The target was the enamine deaminase RidA (YjgF/YER057c/UK114 family) from Micrococcales.

Target sequence: MNVQDTDLVHVPPANPAAPGALASRAVVAGGLVYATVIPRREDGSIETGNANDQTEQIFANLEAVLSQAGSSLSRLVHLTIYLTDIADREAFNQVYERTVPRPFPSRCAVEVSALAVEGMKVEVTAVAAV

Starting minibinder sequence: SIIAEAERALRDPNLPADERRELRELYRLLKAQREFLRRIGDAPEDPYRRFRAYLRVRIRRVTAEIREIIAAR

The predicted pose of the binder on its target:
Amino acid sequence: MNVQDTDLVHVPPANPAAPGALASRAVVAGGLVYATVIPRREDGSIETGNANDQTEQIFANLEAVLSQAGSSLSRLVHLTIYLTDIADREAFNQVYERTVPRPFPSRCAVEVSALAVEGMKVEVTAVAAV
Amino acid sequence: SIIAEAERALRDPNLPADERRELRELYRLLKAQREFLRRIGDAPEDPYRRFRAYLRVRIRRVTAEIREIIAAR
């Protein structure tokens, strides 16, 4: 089967037995990976620790989905960082700096009033090159 | 197997540090990709059939890169 440049390639859920998801973890289109990651653990539960703990889980999940899509953290183009408390940007940055290789992607960080799952402090959307 | 060959090469004390780092990254990537392909399986009428084809191509590329590092020795 040949995959064309105009095709959308949808990345399946990390746990295929978990029905009901309303979003793909990532989609590959036009040489780019569009991904959204939350601090979901391998067992399907949300990491609800502090912002450091949640950010570590987010980057583990991002690295996994990027590698499945043929990309890596070194190929990030852009991050949007959603925080429920902007003061947590400092904790996010500490994990980010030791985890994402230089040169860094473009990025922005914003405070939002809530995220979709109770206890979430951080959510990230990412674009990466294949 | 290519996994066993990569593991042997990673234990070789004569493998240069830059090649060792690259090989370790490729090895981890290959294991993760093969495990994910196994977990998602093959099903008829699967909305992810295009992803499975895509991932098989990526696995072949990673395997070839590992072989090139090993063969250069």

All structures and outcomes described here were computed rather than measured, and real binding may differ.

The first design combined R50Y, A53S and Y54Q in the binder's third helix. R50 had formed a salt bridge with target D7 and a hydrogen bond to the backbone of L8, while A53 touched target M1. Y54 lay against target V9, V28 and A69, hydrogen bonding to the A69 backbone. In the prediction, the edits appeared detrimental to binding. The variant could not be placed reliably on the target. Losing a charge pair and an aromatic surface was a plausible cause, although the effects could not be separated.

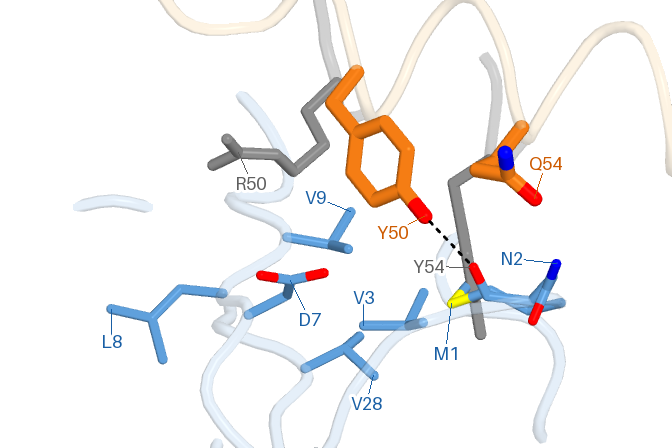
R50Y and Y54Q near target D7, L8, V9 and V28, with old side chains in gray, new ones in orange and target residues in blue. Throughout, dashed lines are the polar contacts of just the one model drawn; the text goes by what most predictions agree on, which may be fewer bonds.

I40V changed a residue in the binder's loop that rested on target P12. Were the binder to take on this edit, the expected result would be weaker binding. No dependable model of the complex emerged. Valine is one carbon smaller than isoleucine, and that extra reach may have been needed to meet the proline ring.

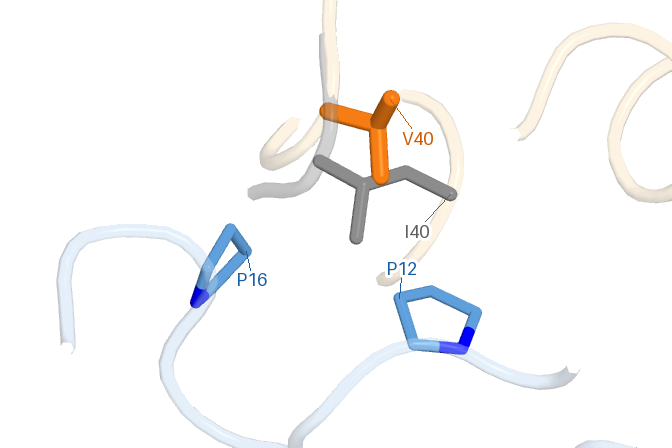
I40V beside target P12 and P16.

A53G, L55P and R58K all fell in the third helix, where A53 touched target M1, L55 grazed target Q68, and R58 hydrogen bonded to the backbone of target G70. The predicted effect on binding was a probable impairment. The binder's position was uncertain, but glycine and proline both tend to destabilize helices, so the fold supporting the contacts may have suffered.

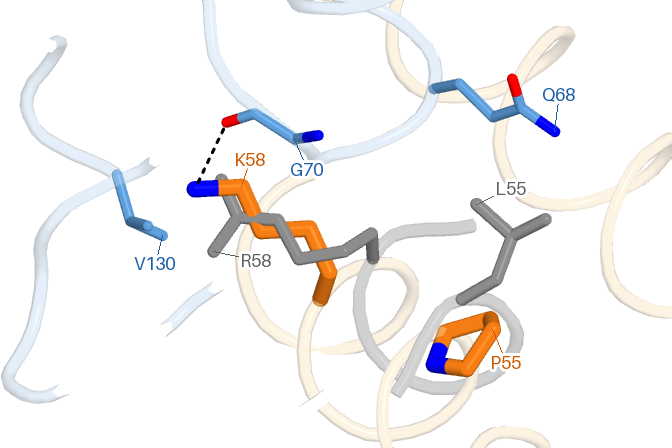
R58K and L55P with target Q68, G70 and V130.

The next design paired F36E in the second helix with Y48R in the loop. F36 had contacted target P12, A14 and Q68, and Y48 had lain along target H10 through P13. Computationally, this binder bound less favorably than the baseline, which was still the starting design. Its new contacts could not be established. Both edits exchanged an aromatic ring for a charge near target P12, whose nonpolar ring probably offered little compensation for the water a charge must shed.

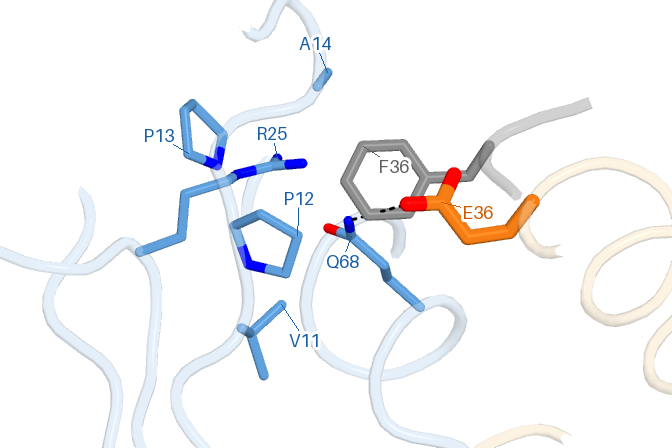
F36E among target P12, P13, A14 and Q68.

R50V, made alone, replaced the arginine that paired with target D7, bonded to the L8 backbone and touched V3 and V9. The edit appeared harmful to predicted binding, and no trustworthy bound arrangement was found. A short, uncharged valine can supply neither polar interaction and is less suited to a helix, either of which could explain the decline.

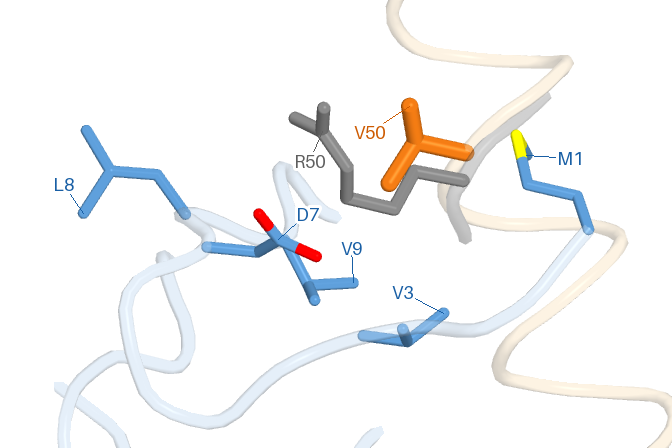
R50V near target V3, D7, L8 and V9.

Y48R was then combined with F51Y. Y48 had covered target H10 through P13, and F51, in the third helix, had sat against target V9, V11, P12 and Q68. Were the binder to adopt both, the expected result would be essentially unchanged binding, and the pair was not kept. R48 touched only target P12, while Y51 lost target V11 but hydrogen bonded to the Q68 backbone. Elsewhere, binder E25 gained hydrogen bonds to target S72 and S74, and binder Q33 and R39 lost theirs to the target backbone. The gains may have offset the losses.

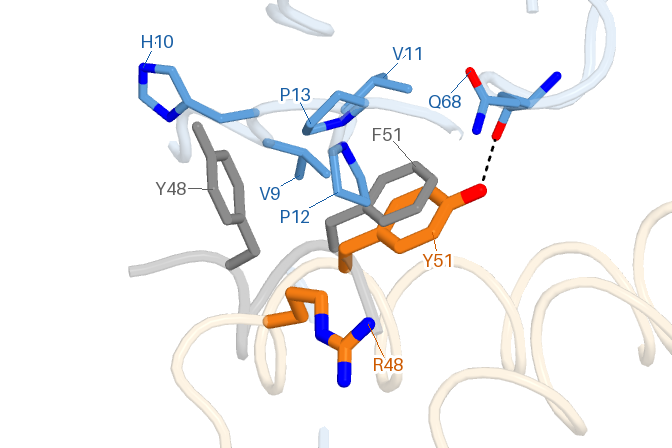
F51Y and Y48R alongside target V9 through P13 and Q68.

Another design brought together Q33R, F36A and F51M. Q33, in the second helix, had hydrogen bonded to the backbone of target S67. Both phenylalanines had touched target P12 and Q68, with F51 also covering target V9 and V11. The prediction was a probable improvement in binding, and this design became the baseline.

The binder shifted on the target. R33 bonded to the backbone of target G70, though it came near the like charge of target R75. A36 touched only target Q68, M51 fitted against target V9, V11, P12 and A69, and binder P47 reached target H10 and P12. Replacing two rigid rings with a small side chain and a flexible one may have allowed a better seating, but no edit could be credited individually.

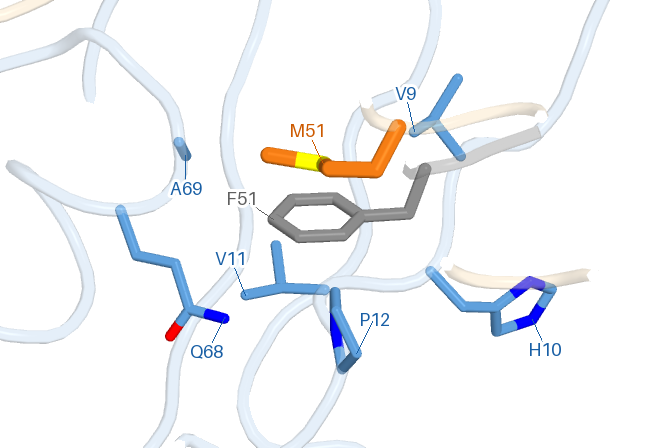
F51M among target V9, V11, P12, Q68 and A69.

R39D, P47Y and M51Y followed. R39, in the second helix, had no stable partner, the loop residue P47 touched target H10 and P12, and M51 occupied the patch around target V9 and V11. Computationally, the variant bound far less favorably than the baseline, and its placement was unresolved. Tyrosine at position 51 had been tolerated in an earlier combination, so any crowding would have depended on its new surroundings. Removing the proline may also have loosened the loop.

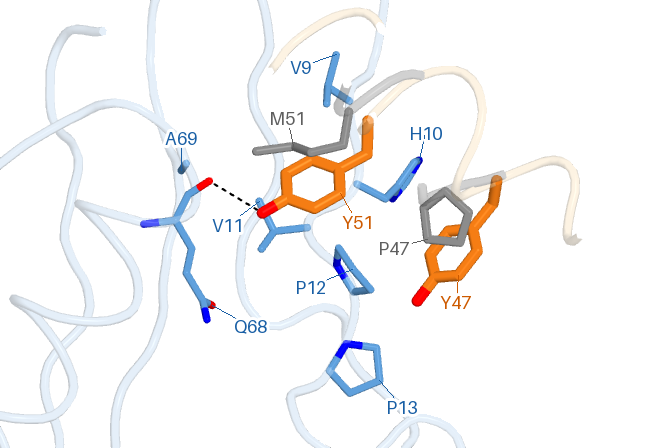
M51Y and P47Y near target V9, H10, V11 and P12.

L29Q and R33Q altered the second helix, where L29 touched target R75 and R33 lay near that same arginine while bonding to target G70. The pair appeared beneficial to modelled binding and was carried into the baseline. Q29 contacted target S67 and G70 and hydrogen bonded to the S71 backbone, while the restored Q33 regained the backbone of target S67. Binder E25 bonded to target S74, and binder R28 formed a salt bridge with target E63, although P47 lost its contacts. Neutral amides probably suited the exposed backbone where the target's helix ends, and relief of charge repulsion may have helped.

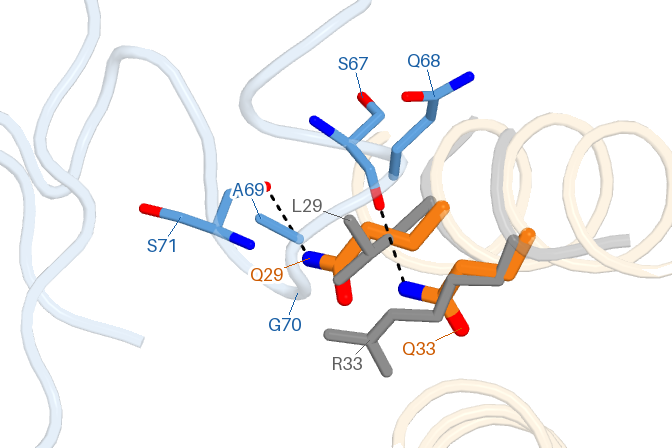
R33Q and L29Q beside target S67 through S71, with the old binder laid onto the new pose.

I40E changed the loop isoleucine that still leaned on target P12. Were the binder to carry it, the predicted result would be a large loss of binding. The complex could not be modelled with confidence. Proline offers a carboxylate no partner, and together with I40V the result suggested that this position needed both nonpolar character and sufficient size.

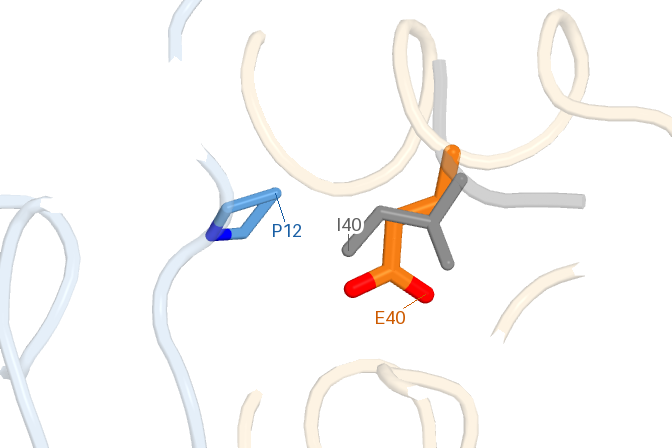
I40E next to target P12.

Y48L replaced the loop tyrosine lying along target H10, V11, P12 and P13. The computed verdict was a probable severe impairment of binding. No reliable contacts could be read from the model. Leucine is hydrophobic but lacks a broad, flat face, and presumably could not span this stretch as the ring had.

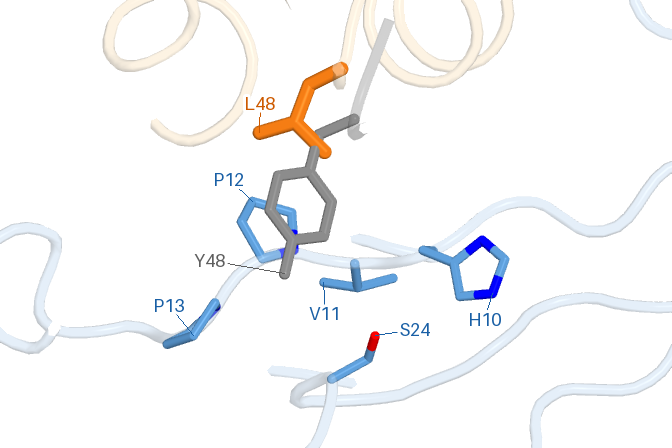
Y48L along target H10 through P13, with the variant laid onto the earlier design's pose.

E25N, A32Q and R50Y were made together. In the second helix, E25 had hydrogen bonded to target S72 and S74, and A32 had touched target S67 and Q68. R50 held its salt bridge to target D7. Computationally, this binder compared unfavorably with the baseline. N25 only brushed the two serines, and Y50 touched target M1, V3 and D7 without a charge pair. Q32 added a hydrogen bond to target Q68, but binder I40 lost target P12 and binder Y48 lost target V11. The new bond apparently did not repay these losses.

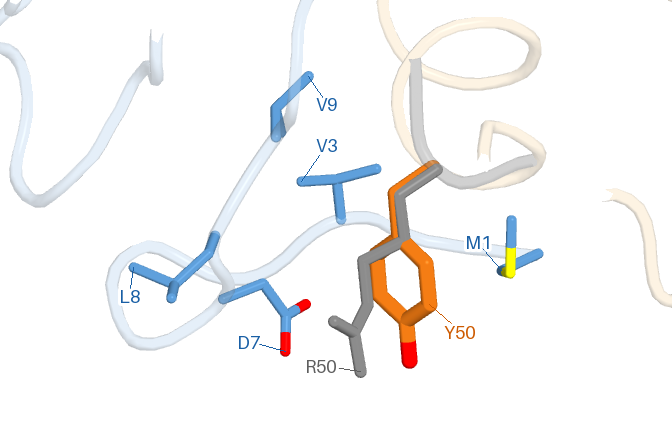
R50Y with target M1, V3 and D7.

Y48R was next made alone, exchanging the ring that covered target H10 through P13 for a flexible, charged chain. It appeared strongly detrimental to predicted binding and left the binder without a well-defined position. The same edit had been tolerated alongside F51Y in the starting design, which suggested that its cost depended on whether other contacts could compensate.

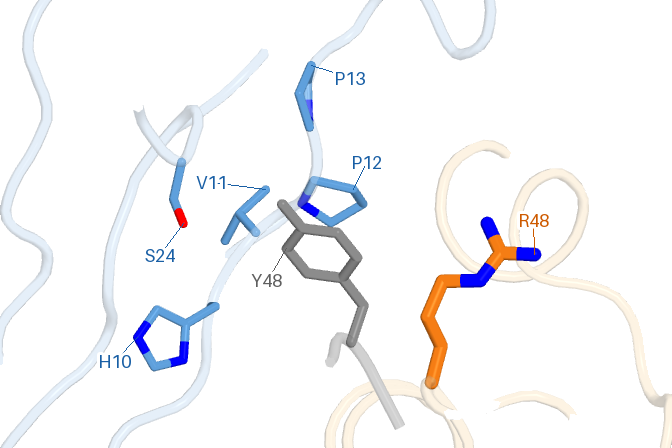
Y48R near target H10 through P13, with the variant superimposed on the earlier design's pose.

Y54Q replaced the tyrosine that lay against target V9, V28 and A69 and bonded to the A69 backbone. Were the binder to take on this edit alone, much weaker binding would be expected. The model gave no firm bound geometry. Glutamine can form hydrogen bonds, but it probably could not match tyrosine's reach while also covering the two valines.

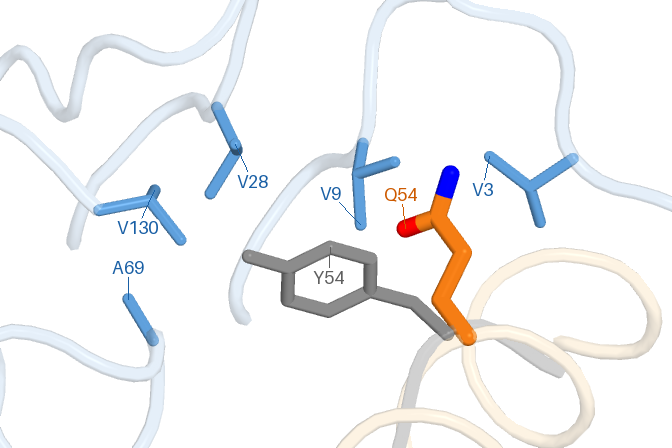
Y54Q near target V9, V28 and A69, with the variant laid onto the earlier design's pose.

A32S and A36I changed two alanines on the second helix, the first touching target S67 and Q68 and the second only Q68. The forecast for binding was a probable impairment. S32 kept the same neighbors, I36 contacted target P12 instead of Q68, and binder M51 also lost target Q68. The branched isoleucine may have disturbed the local fit, and both replacements favor a helix less than alanine does.

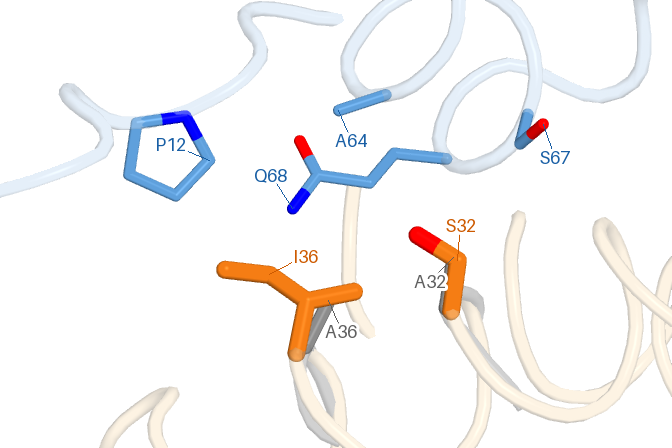
A32S and A36I with target P12, S67 and Q68.

Q29T and Q33N edited the glutamines that hydrogen bonded to the backbone of target S71 and S67, respectively. In the computation, the variant bound far less favorably than the baseline. Its contacts remained undetermined. Both replacements are polar but shorter, so they may have failed to bridge the gap between the binder's helix and the target's backbone.

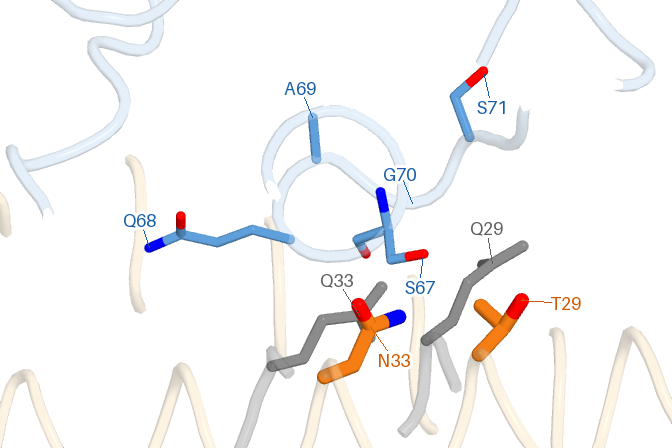
Q33N and Q29T beside target S67 through S71.

R58S changed an arginine in the third helix that by then only skimmed target G70 and V130. The edit appeared beneficial to predicted binding and joined the baseline. S58 itself made only marginal contact with target G70. Elsewhere, binder R21 reached target P101, Q29 settled against target S71, and the Q33 hydrogen bond moved from the backbone of target S67 to that of Q68. The serine's own contacts did not explain the gain, though removing a bulky side chain may have let the second helix adjust.

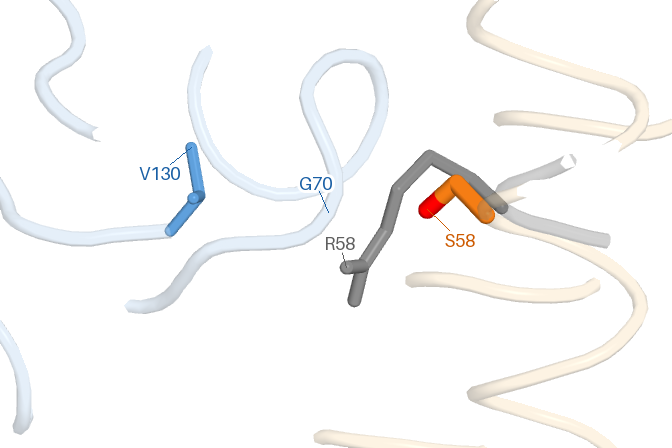
R58S near target G70 and V130.

L55R replaced a leucine in the third helix that made only glancing contact with target Q68. Were the binder to take it on, the computed result would be a large loss of binding. No credible placement was obtained, and so faint a contact could hardly account for the effect. The leucine may instead have supported the binder's own fold, a reading consistent with the earlier design containing L55P.

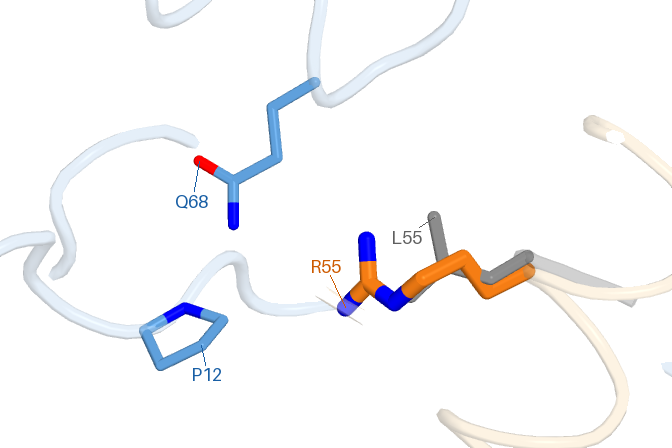
L55R near target P12 and Q68, with the variant laid onto the earlier design's pose.

The best design of the series carried L29Q, F36A, F51M and R58S relative to the start. It was predicted to bind far better than the starting design, and its interface was modelled with confidence.

Final sequence: SIIAEAERALRDPNLPADERRELRELYRQLKAQREALRRIGDAPEDPYRRMRAYLRVSIRRVTAEIREIIAAR

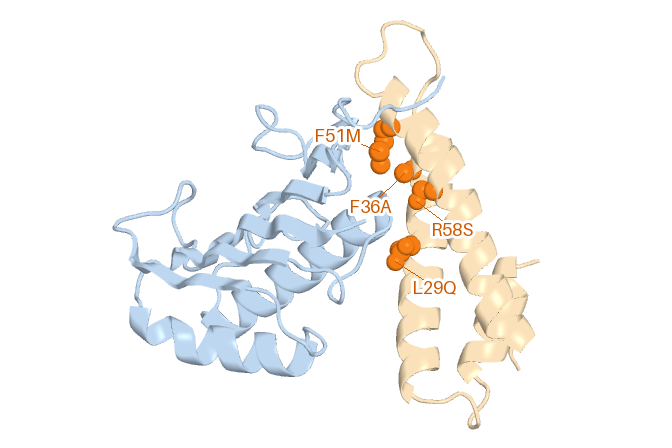
The whole final complex, with the target in pale blue, the binder in pale orange and the side chains that differ from the start as orange spheres.

The predictions favored a binder that covered the target's V9 to P12 stretch with nonpolar surface. That meant isoleucine at binder position 40 against target P12, tyrosine at 48 along target H10 to P12, and tyrosine at 54 over target V9 and V28, bonded to the A69 backbone. Methionine at 51 and alanine at 36 also belonged to the preferred arrangement, although they were tested only in combination. At the edge of this patch, arginine at 50 supplied the charge partner for target D7.

Around target E63 to S74, the favored chemistry was polar. Glutamines at binder positions 29 and 33 reached the target backbone, E25 bonded to target S72 and S74, and R28 paired with target E63, with small residues at 32 and 58. The predictions argued against shortening these long polar side chains, shrinking or charging I40, removing either tyrosine ring, and putting arginine or proline in place of L55, little as that leucine touched the target.